The starting design is a nanobody set against a DinB-like domain-containing protein from Deinococcus.

Target: MPHLLHFTPAPARTPEVGVLLSVLHEARARTLAHLAERPPDLDRQPAVGHSAGTLLYHVAAIELDWLYAEVRQEPFPDAVQEWFPHDVRDAAGHLSVVTGEPLERHLARLAWVRARLDDTFRDMTLPEFRRARRLEAYDVTPEWVLMHLSLHETHHAGQLALLP

Starting nanobody: EVQLVESGGGLVQAGGFLRLSCELRGSSISGSVMAWFRQAPGKEREFVAGMRSSTRYAEFVKGRFTISRDNAKSTVYLQMSSLKPEDTAIYFCARGFSLSVSKSPSRYHYWGRGTQVTVSS

Backbone model:
Amino acid sequence: MPHLLHFTPAPARTPEVGVLLSVLHEARARTLAHLAERPPDLDRQPAVGHSAGTLLYHVAAIELDWLYAEVRQEPFPDAVQEWFPHDVRDAAGHLSVVTGEPLERHLARLAWVRARLDDTFRDMTLPEFRRARRLEAYDVTPEWVLMHLSLHETHHAGQLALLP
Amino acid sequence: EVQLVESGGGLVQAGGFLRLSCELRGSSISGSVMAWFRQAPGKEREFVAGMRSSTRYAEFVKGRFTISRDNAKSTVYLQMSSLKPEDTAIYFCARGFSLSVSKSPSRYHYWGRGTQVTVSS
Repeated sequence: MPHLLHFTPAPARTPEVGVLLSVLHEARARTLAHLAERPPDLDRQPAVGHSAGTLLYHVAAIELDWLYAEVRQEPFPDAVQEWFPHDVRDAAGHLSVVTGEPLERHLARLAWVRARLDDTFRDMTLPEFRRARRLEAYDVTPEWVLMHLSLHETHHAGQLALLP
Repeated sequence: EVQLVESGGGLVQAGGFLRLSCELRGSSISGSVMAWFRQAPGKEREFVAGMRSSTRYAEFVKGRFTISRDNAKSTVYLQMSSLKPEDTAIYFCARGFSLSVSKSPSRYHYWGRGTQVTVSS
């Protein structure tokens, strides 16, 4: 029998949230499948670009930032100090370099942030999902944030796939 | 209840020194973005310095101020030197939402009441 490709929204109070969550979950599933198939040398710095460890940290850090700074607009939980010792970028504006951590730590960090994201969106109503959060430089909706995070992870997954 | 309490402001002559302190009560500053902003009469609040794992300074600082922190005391400091009359302002301590040190006041959730710094010529 041919394999059926179909779309099943993730469980959520609001169907539109479930749709975009399922896209984000699929992006993560593809990232994890790649890591399992071709485990990277996490600390190896390529001649151009970023190490796998730096990229995995960055994916988690951006997801955390958008969730708390834009969607929730709340201070981080205390646990963030342990999970995220580095800023998103260093003083020069480059991605913060992350070394010396095993794959299991990177995967746990990704999962920790994702659990908070899923909890935030699971029970969100449609009006809240589409209510613009006011920021100095722009306004943004949680709906846009889910779309953006899916694209962001997929972009960096492409970079991971190019590493030796 | 989370509260930021500034101290160390005062009157000082041009060329002088001050050390501002900001204590976070009710939570730890570990892992948080901490920043100093200032507001002169009739002007908008502007970024002075901030830190998390790295530090960032406004261009007007030009090496004269240093931000630092003591996580055990939940305190952030602003060491001010070579003070100018233009530095006269209320200085505010702020705690931020982000893994990035932002110059935008909208990225900071907790604010102190401020401490006055007056630099006479």

Numbering is sequential along each chain. The binder's CDR3 loop lies across a helical stretch of the target, from Ala61 to Glu70, and the loops around Pro75 and Glu136. CDR2 holds the target loop bearing Asp87, and CDR1 touches the target's Gln81. All structures and binding effects here come from computation, not experiment. Swaps always alter the binder.

## Round 1

Ser53 hydrogen-bonds to target Asp87, Ser98 bonds to target Asp65, and His109 rests on target Pro75. What does p.Ser53Val/p.Ser98Asp/p.His109Trp do?

It ranks lower than the start, with no reliable placement on the target. Asp98 would face another carboxylate, a plausible source of repulsion, though no swap is tested alone.

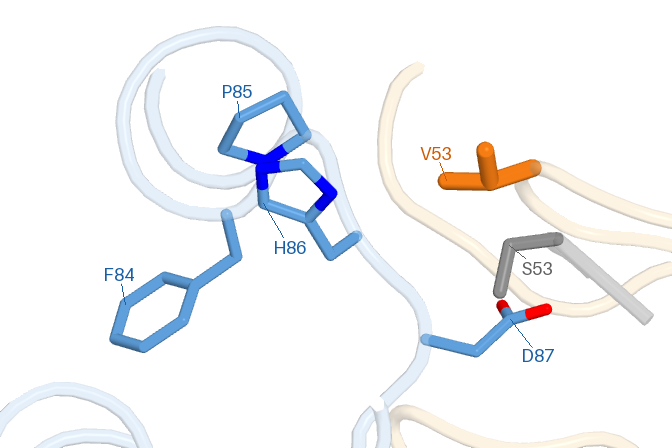
The p.Ser53Val swap beside target His86 and Asp87, with the old side chain gray, the new one orange and target residues blue. Here and below, any dashes link polar atoms that lie close in one sampled model; the text counts only contacts that most of the models share.

## Round 2

Ser54, Ser98 and Ser104 hydrogen-bond to the target's Asp87, Asp65 and Glu136, respectively. How does p.Ser54Gly/p.Ser98Trp/p.Ser104Thr fare?

The predicted loss is large, and the binding arrangement is uncertain. Two hydroxyls that served carboxylates disappear, and tryptophan may be too bulky at 98.

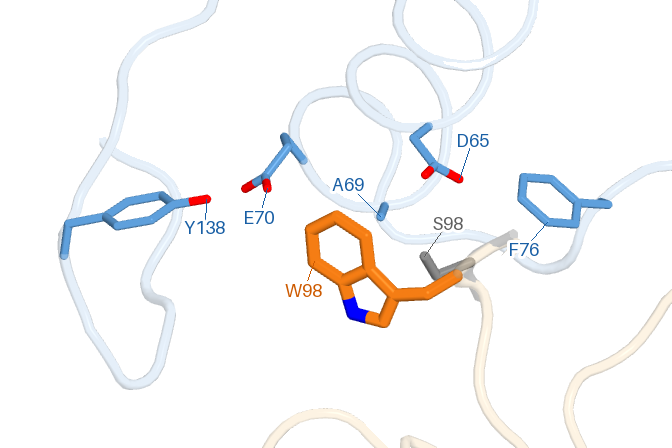
The p.Ser98Trp swap near target Asp65, Ala69 and Glu70.

## Round 3

Ser54 bonds to target Asp87, while His109 and Tyr110 lean on target Pro75. What follows from p.Ser54Lys/p.His109Leu/p.Tyr110Val?

This is expected to hurt badly, and no trustworthy complex emerges. Despite its complementary charge, lysine may overreach where serine fits, and both rings against the proline are gone.

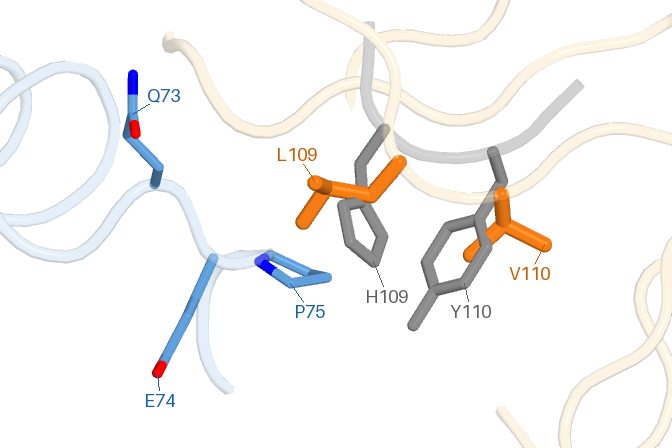
The p.His109Leu/p.Tyr110Val swaps near target Gln73, Glu74 and Pro75.

## Round 4

Leu99 nestles among target Ala61, Leu64, Phe76, Phe84 and Val88. Ser104 bonds to target Glu136, and Tyr110 meets target Pro75. What about p.Leu99Tyr/p.Ser104Lys/p.Tyr110Leu?

The set is computed to be strongly unfavorable, leaving the binder's position unresolved. One possible cause is tyrosine's hydroxyl entering a largely nonpolar pocket.

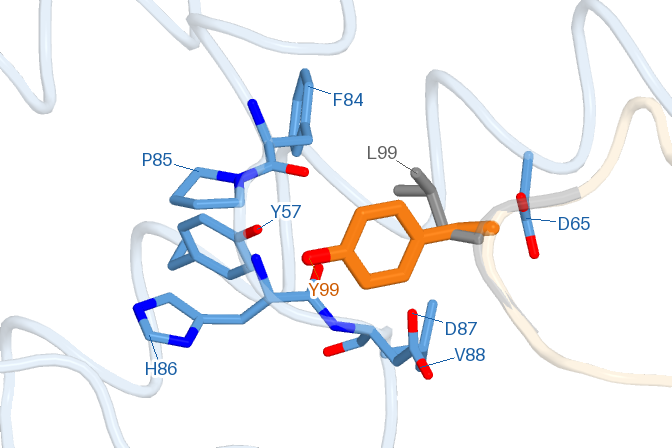
The p.Leu99Tyr swap, overlaid on the earlier design's pose, near target Asp65, Phe84 and Val88.

## Round 5

Ser28 has no lasting contact, Leu99 occupies the pocket, and Ser106 bonds to the backbone of target Glu136. How does p.Ser28Asp/p.Leu99Arg/p.Ser106Ile compare?

It ranks far lower and finds no dependable fit. Burying arginine's charge among hydrocarbon side chains is probably costly, and isoleucine cannot replace serine's hydrogen bond.

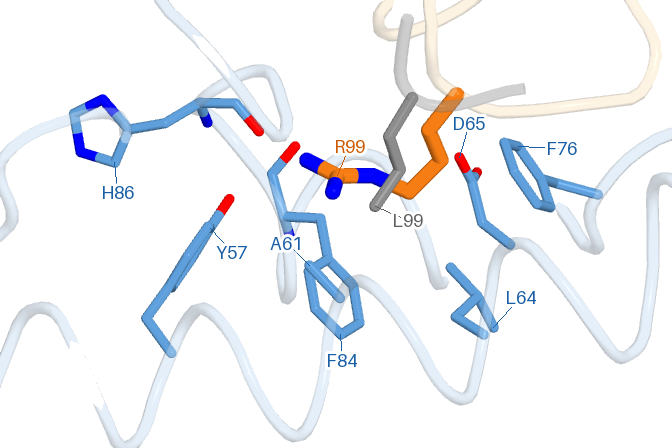
The p.Leu99Arg swap, overlaid on the earlier design's pose, near target Leu64, Phe76 and Phe84.

## Round 6

Ser30 touches target Gln81, Ser53 contacts target His86 and Asp87, and Val101 grazes that same aspartate. What comes of p.Ser30Leu/p.Ser53Ala/p.Val101Ala?

Predicted binding is about unchanged, so the start remains the running best. Leu30 still meets Gln81, and Ala101 makes no steady contact. Ala53 keeps its His86 packing and its backbone bond to Asp87, suggesting that the hydroxyl at 53 is dispensable.

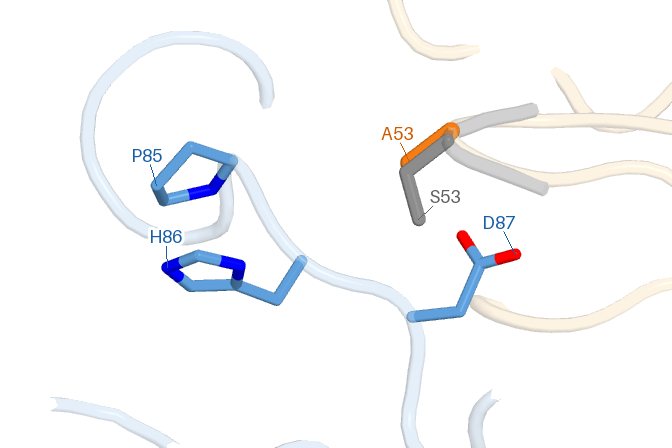
The p.Ser53Ala swap beside target Pro85, His86 and Asp87.

## Round 7

Phe97 lies against target Ala69 and Gln73 through Pro75, Ser98 bonds to target Asp65, and Tyr110 touches target Pro75. What is the effect of p.Phe97Tyr/p.Ser98Leu/p.Tyr110Arg?

It is predicted to impair binding severely, with no credible docking. Like aspartate and tryptophan, leucine lacks the small hydroxyl that may make serine suit 98, although the other swaps could share the blame.

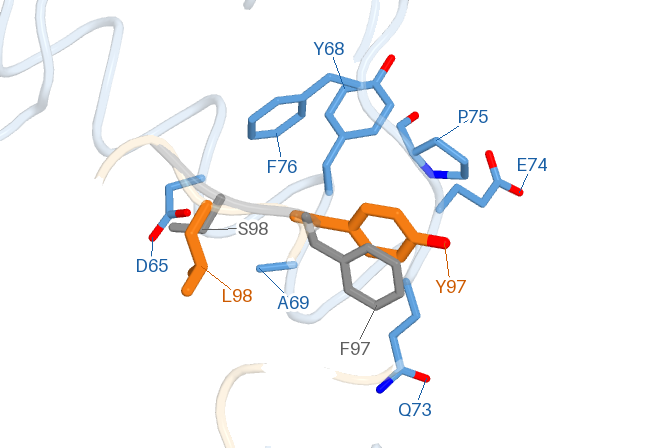
The p.Phe97Tyr/p.Ser98Leu swaps near target Asp65, Ala69 and Pro75.

## Round 8

Ser32 has no steady partner, Ser54 bonds to target Asp87, and Leu99 sits in the pocket. Where does p.Ser32Gln/p.Ser54Thr/p.Leu99Phe land?

It brings a predicted gain and becomes the running best. Gln32 packs against target Phe76 and bonds to its backbone, while Thr54 preserves the Asp87 bonds. Phe99 loses a backbone bond to target Val88 but extends its packing to target Asp65 and Val80. Fuller nonpolar filling and glutamine's reach may both contribute.

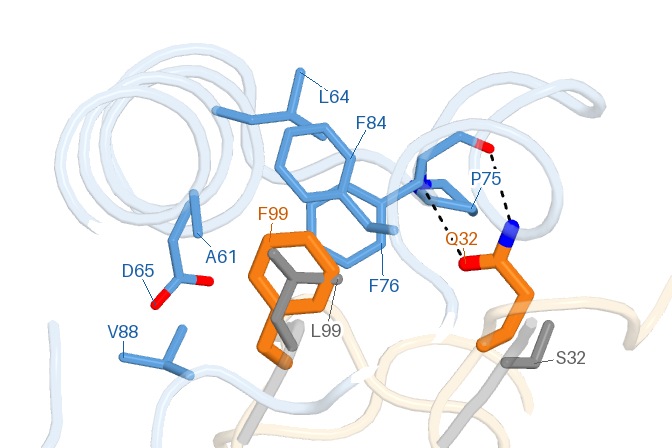
The p.Leu99Phe/p.Ser32Gln swaps with target Leu64, Phe76, Phe84 and Val88.

## Round 9

Gln32 holds target Phe76, Phe99 fills the pocket, and His109 now lacks a steady contact. What happens with p.Gln32Asp/p.Phe99Leu/p.His109Arg?

The ranking stays roughly level, and the running best stands. Asp32 only brushes Phe76, but Leu99 regains the Val88 backbone bond and Arg109 bonds to the backbone of target Gln73. These changes may offset one another.

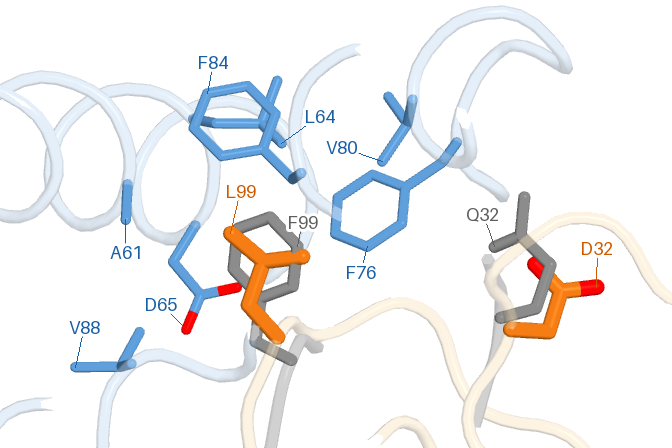
The p.Phe99Leu/p.Gln32Asp swaps with target Phe76, Val80 and Val88.

## Round 10

Ser104 bonds to target Glu136, Ser106 skims it, and Tyr110 lightly touches target Pro75. How does p.Ser104Asp/p.Ser106Ala/p.Tyr110Trp rank?

It ranks lower. Asp104 puts a negative charge beside Glu136, likely trading a hydrogen bond for repulsion. Neither Ala106 nor Trp110 holds a contact.

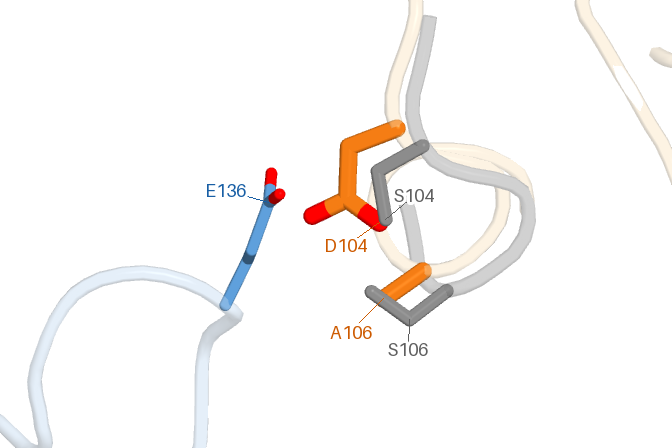
The p.Ser104Asp/p.Ser106Ala swaps beside target Glu136.

## Round 11

Gly31 bonds through its backbone to target Gln81, Thr54 holds target Asp87, and Phe99 fills the pocket. What does p.Gly31Asn/p.Thr54Arg/p.Phe99Lys bring?

A large predicted loss follows, with no convincing bound arrangement. The likely problems echo earlier rounds: a charge in the nonpolar pocket and a long side chain at 54.

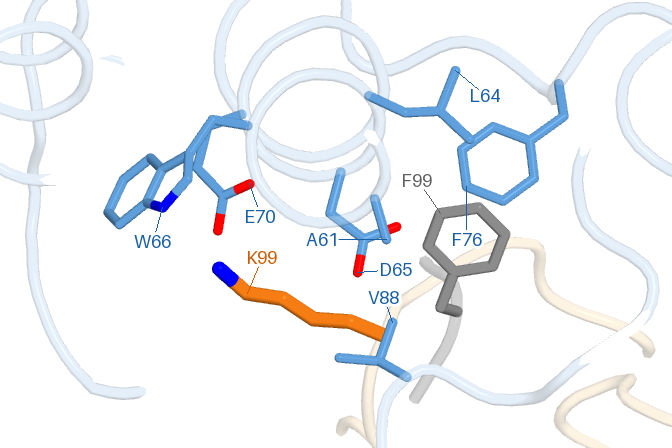
The p.Phe99Lys swap near target Leu64, Asp65, Phe76 and Val88.

## Round 12

Ser53 bonds to target Asp87 and the backbone of target Pro85, while Gly96 and Lys103 have no regular partners. What results from p.Ser53Val/p.Gly96Ala/p.Lys103Arg?

These swaps are expected to help and are carried forward. Val53 packs against target His86 and Asp87, keeping its backbone bond, while Ala96 and Arg103 make no steady contact. The binder's Arg56 gains contacts with target Arg89 and Ala91, as its Arg52 loses a salt bridge to Asp87. Valine's packing may help, which makes it a less likely culprit in round 1.

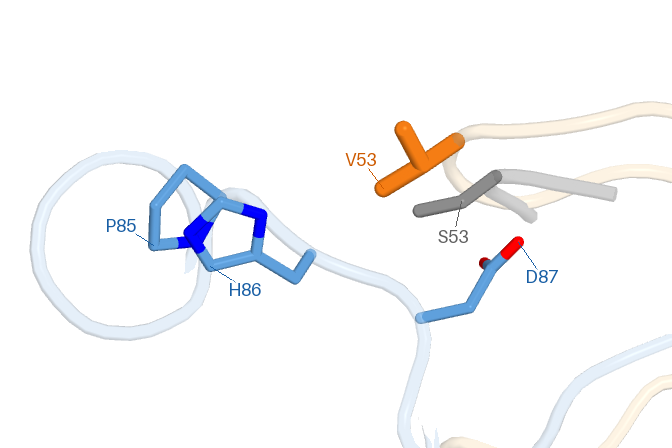
The p.Ser53Val swap against target Pro85, His86 and Asp87.

## Round 13

Val33 and Thr55 make no lasting target contact, and Arg95 rests on target Pro75. What does p.Val33Thr/p.Thr55Pro/p.Arg95Glu change?

It is predicted to improve binding greatly and becomes the running best. Thr33 and Pro55 still lack partners, Glu95 only grazes Pro75, and the binder's Tyr110 settles against that proline again. The contacts do not explain so large an effect, though altered loop shape or stiffness is possible.

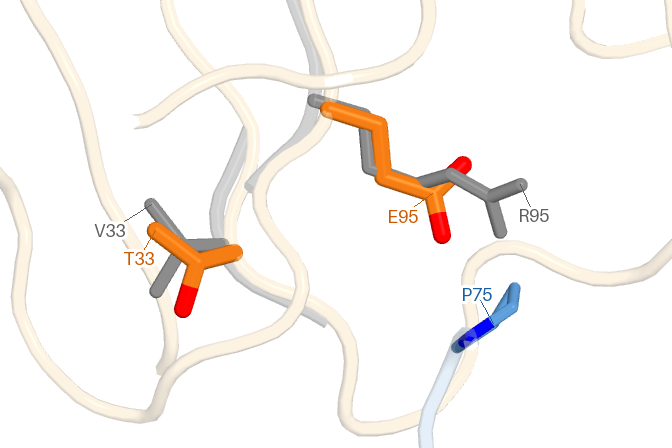
The p.Arg95Glu/p.Val33Thr swaps with target Pro75.

## Round 14

Ser28 brushes target Asp78, Gly31 bonds to target Gln81, and Phe99 occupies the pocket. How does p.Ser28Trp/p.Gly31Asn/p.Phe99Tyr turn out?

It ranks far lower, and the complex cannot be placed reliably. As in round 4, a buried hydroxyl at 99 is suspect, but Asn31 also appeared in round 11's predicted loss.

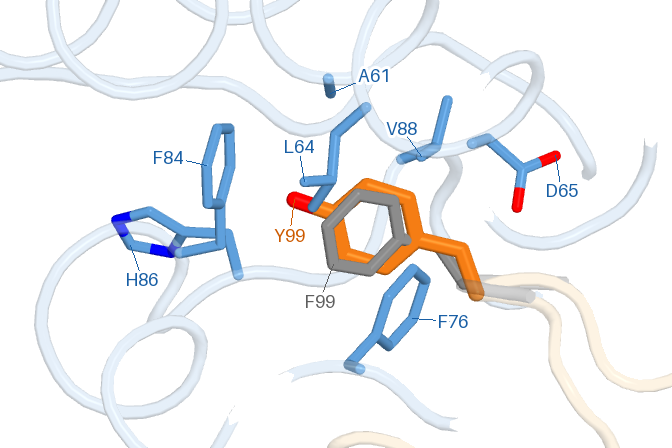
The p.Phe99Tyr swap near target Leu64, Phe76, Phe84 and Val88.

## Round 15

Gln32 holds target Phe76, Val53 packs against target His86 and Asp87, and Phe97 covers target Gln73 through Pro75. What of p.Gln32Asp/p.Val53Tyr/p.Phe97His?

The combination is computed to be highly unfavorable. Asp32 loses the hydrogen bond to Phe76, His97 keeps phenylalanine's contacts, and Tyr53 also reaches target Phe84 and Pro85. The binder's Arg56 loses its salt bridge to Asp87 and its bond to target Arg89. Since Asp32 was tolerated in round 9, tyrosine's bulk or histidine's polarity may matter more.

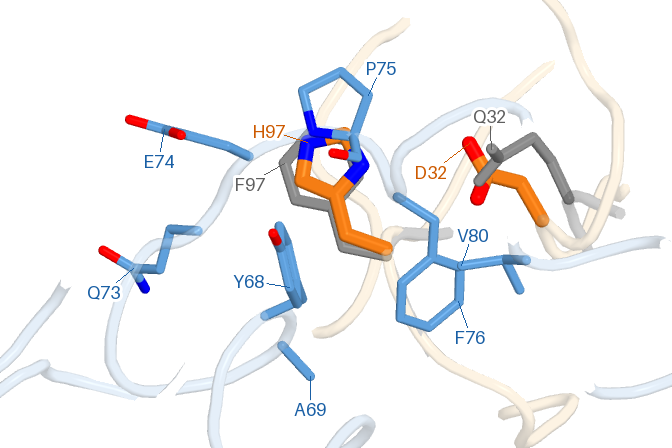
The p.Phe97His/p.Gln32Asp swaps near target Gln73, Pro75 and Phe76.

## The overall best

The round 13 design, which also carries the swaps from rounds 8 and 12, ranks far higher than the start and has a confidently modelled interface.

Final nanobody: EVQLVESGGGLVQAGGFLRLSCELRGSSISGQTMAWFRQAPGKEREFVAGMRVTPRYAEFVKGRFTISRDNAKSTVYLQMSSLKPEDTAIYFCAEAFSFSVSRSPSRYHYWGRGTQVTVSS

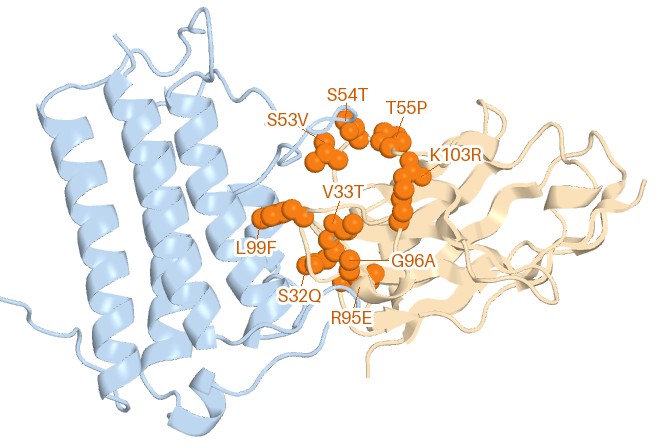
The whole final complex, with the target pale blue, the binder pale orange and side chains that differ from the start as orange spheres.

## What the target wants

The predictions favor phenylalanine or leucine at binder position 99, in the pocket lined by the target's Ala61, Leu64, Phe76, Phe84 and Val88. They also favor the binder's Phe97 and Tyr110 against target Pro75, Gly31 beside target Gln81, and Gln32 reaching target Phe76.

The target's acidic residues appear to prefer small hydroxyl side chains: serine or threonine at 54 for Asp87, Ser98 for Asp65, and Ser104 and Ser106 for Glu136. The binder's Arg56 and Arg107 add salt bridges to Asp87 and Glu70, and a compact residue such as valine suits 53. Thr33, Pro55 and Glu95 are favored as a group, for unclear reasons.

The predictions argue against tyrosine or a positive charge at 99, long basic residues at 54, bulk at 98, and aspartate at 98 or 104. Because every round combines swaps, each single-position preference remains an inference.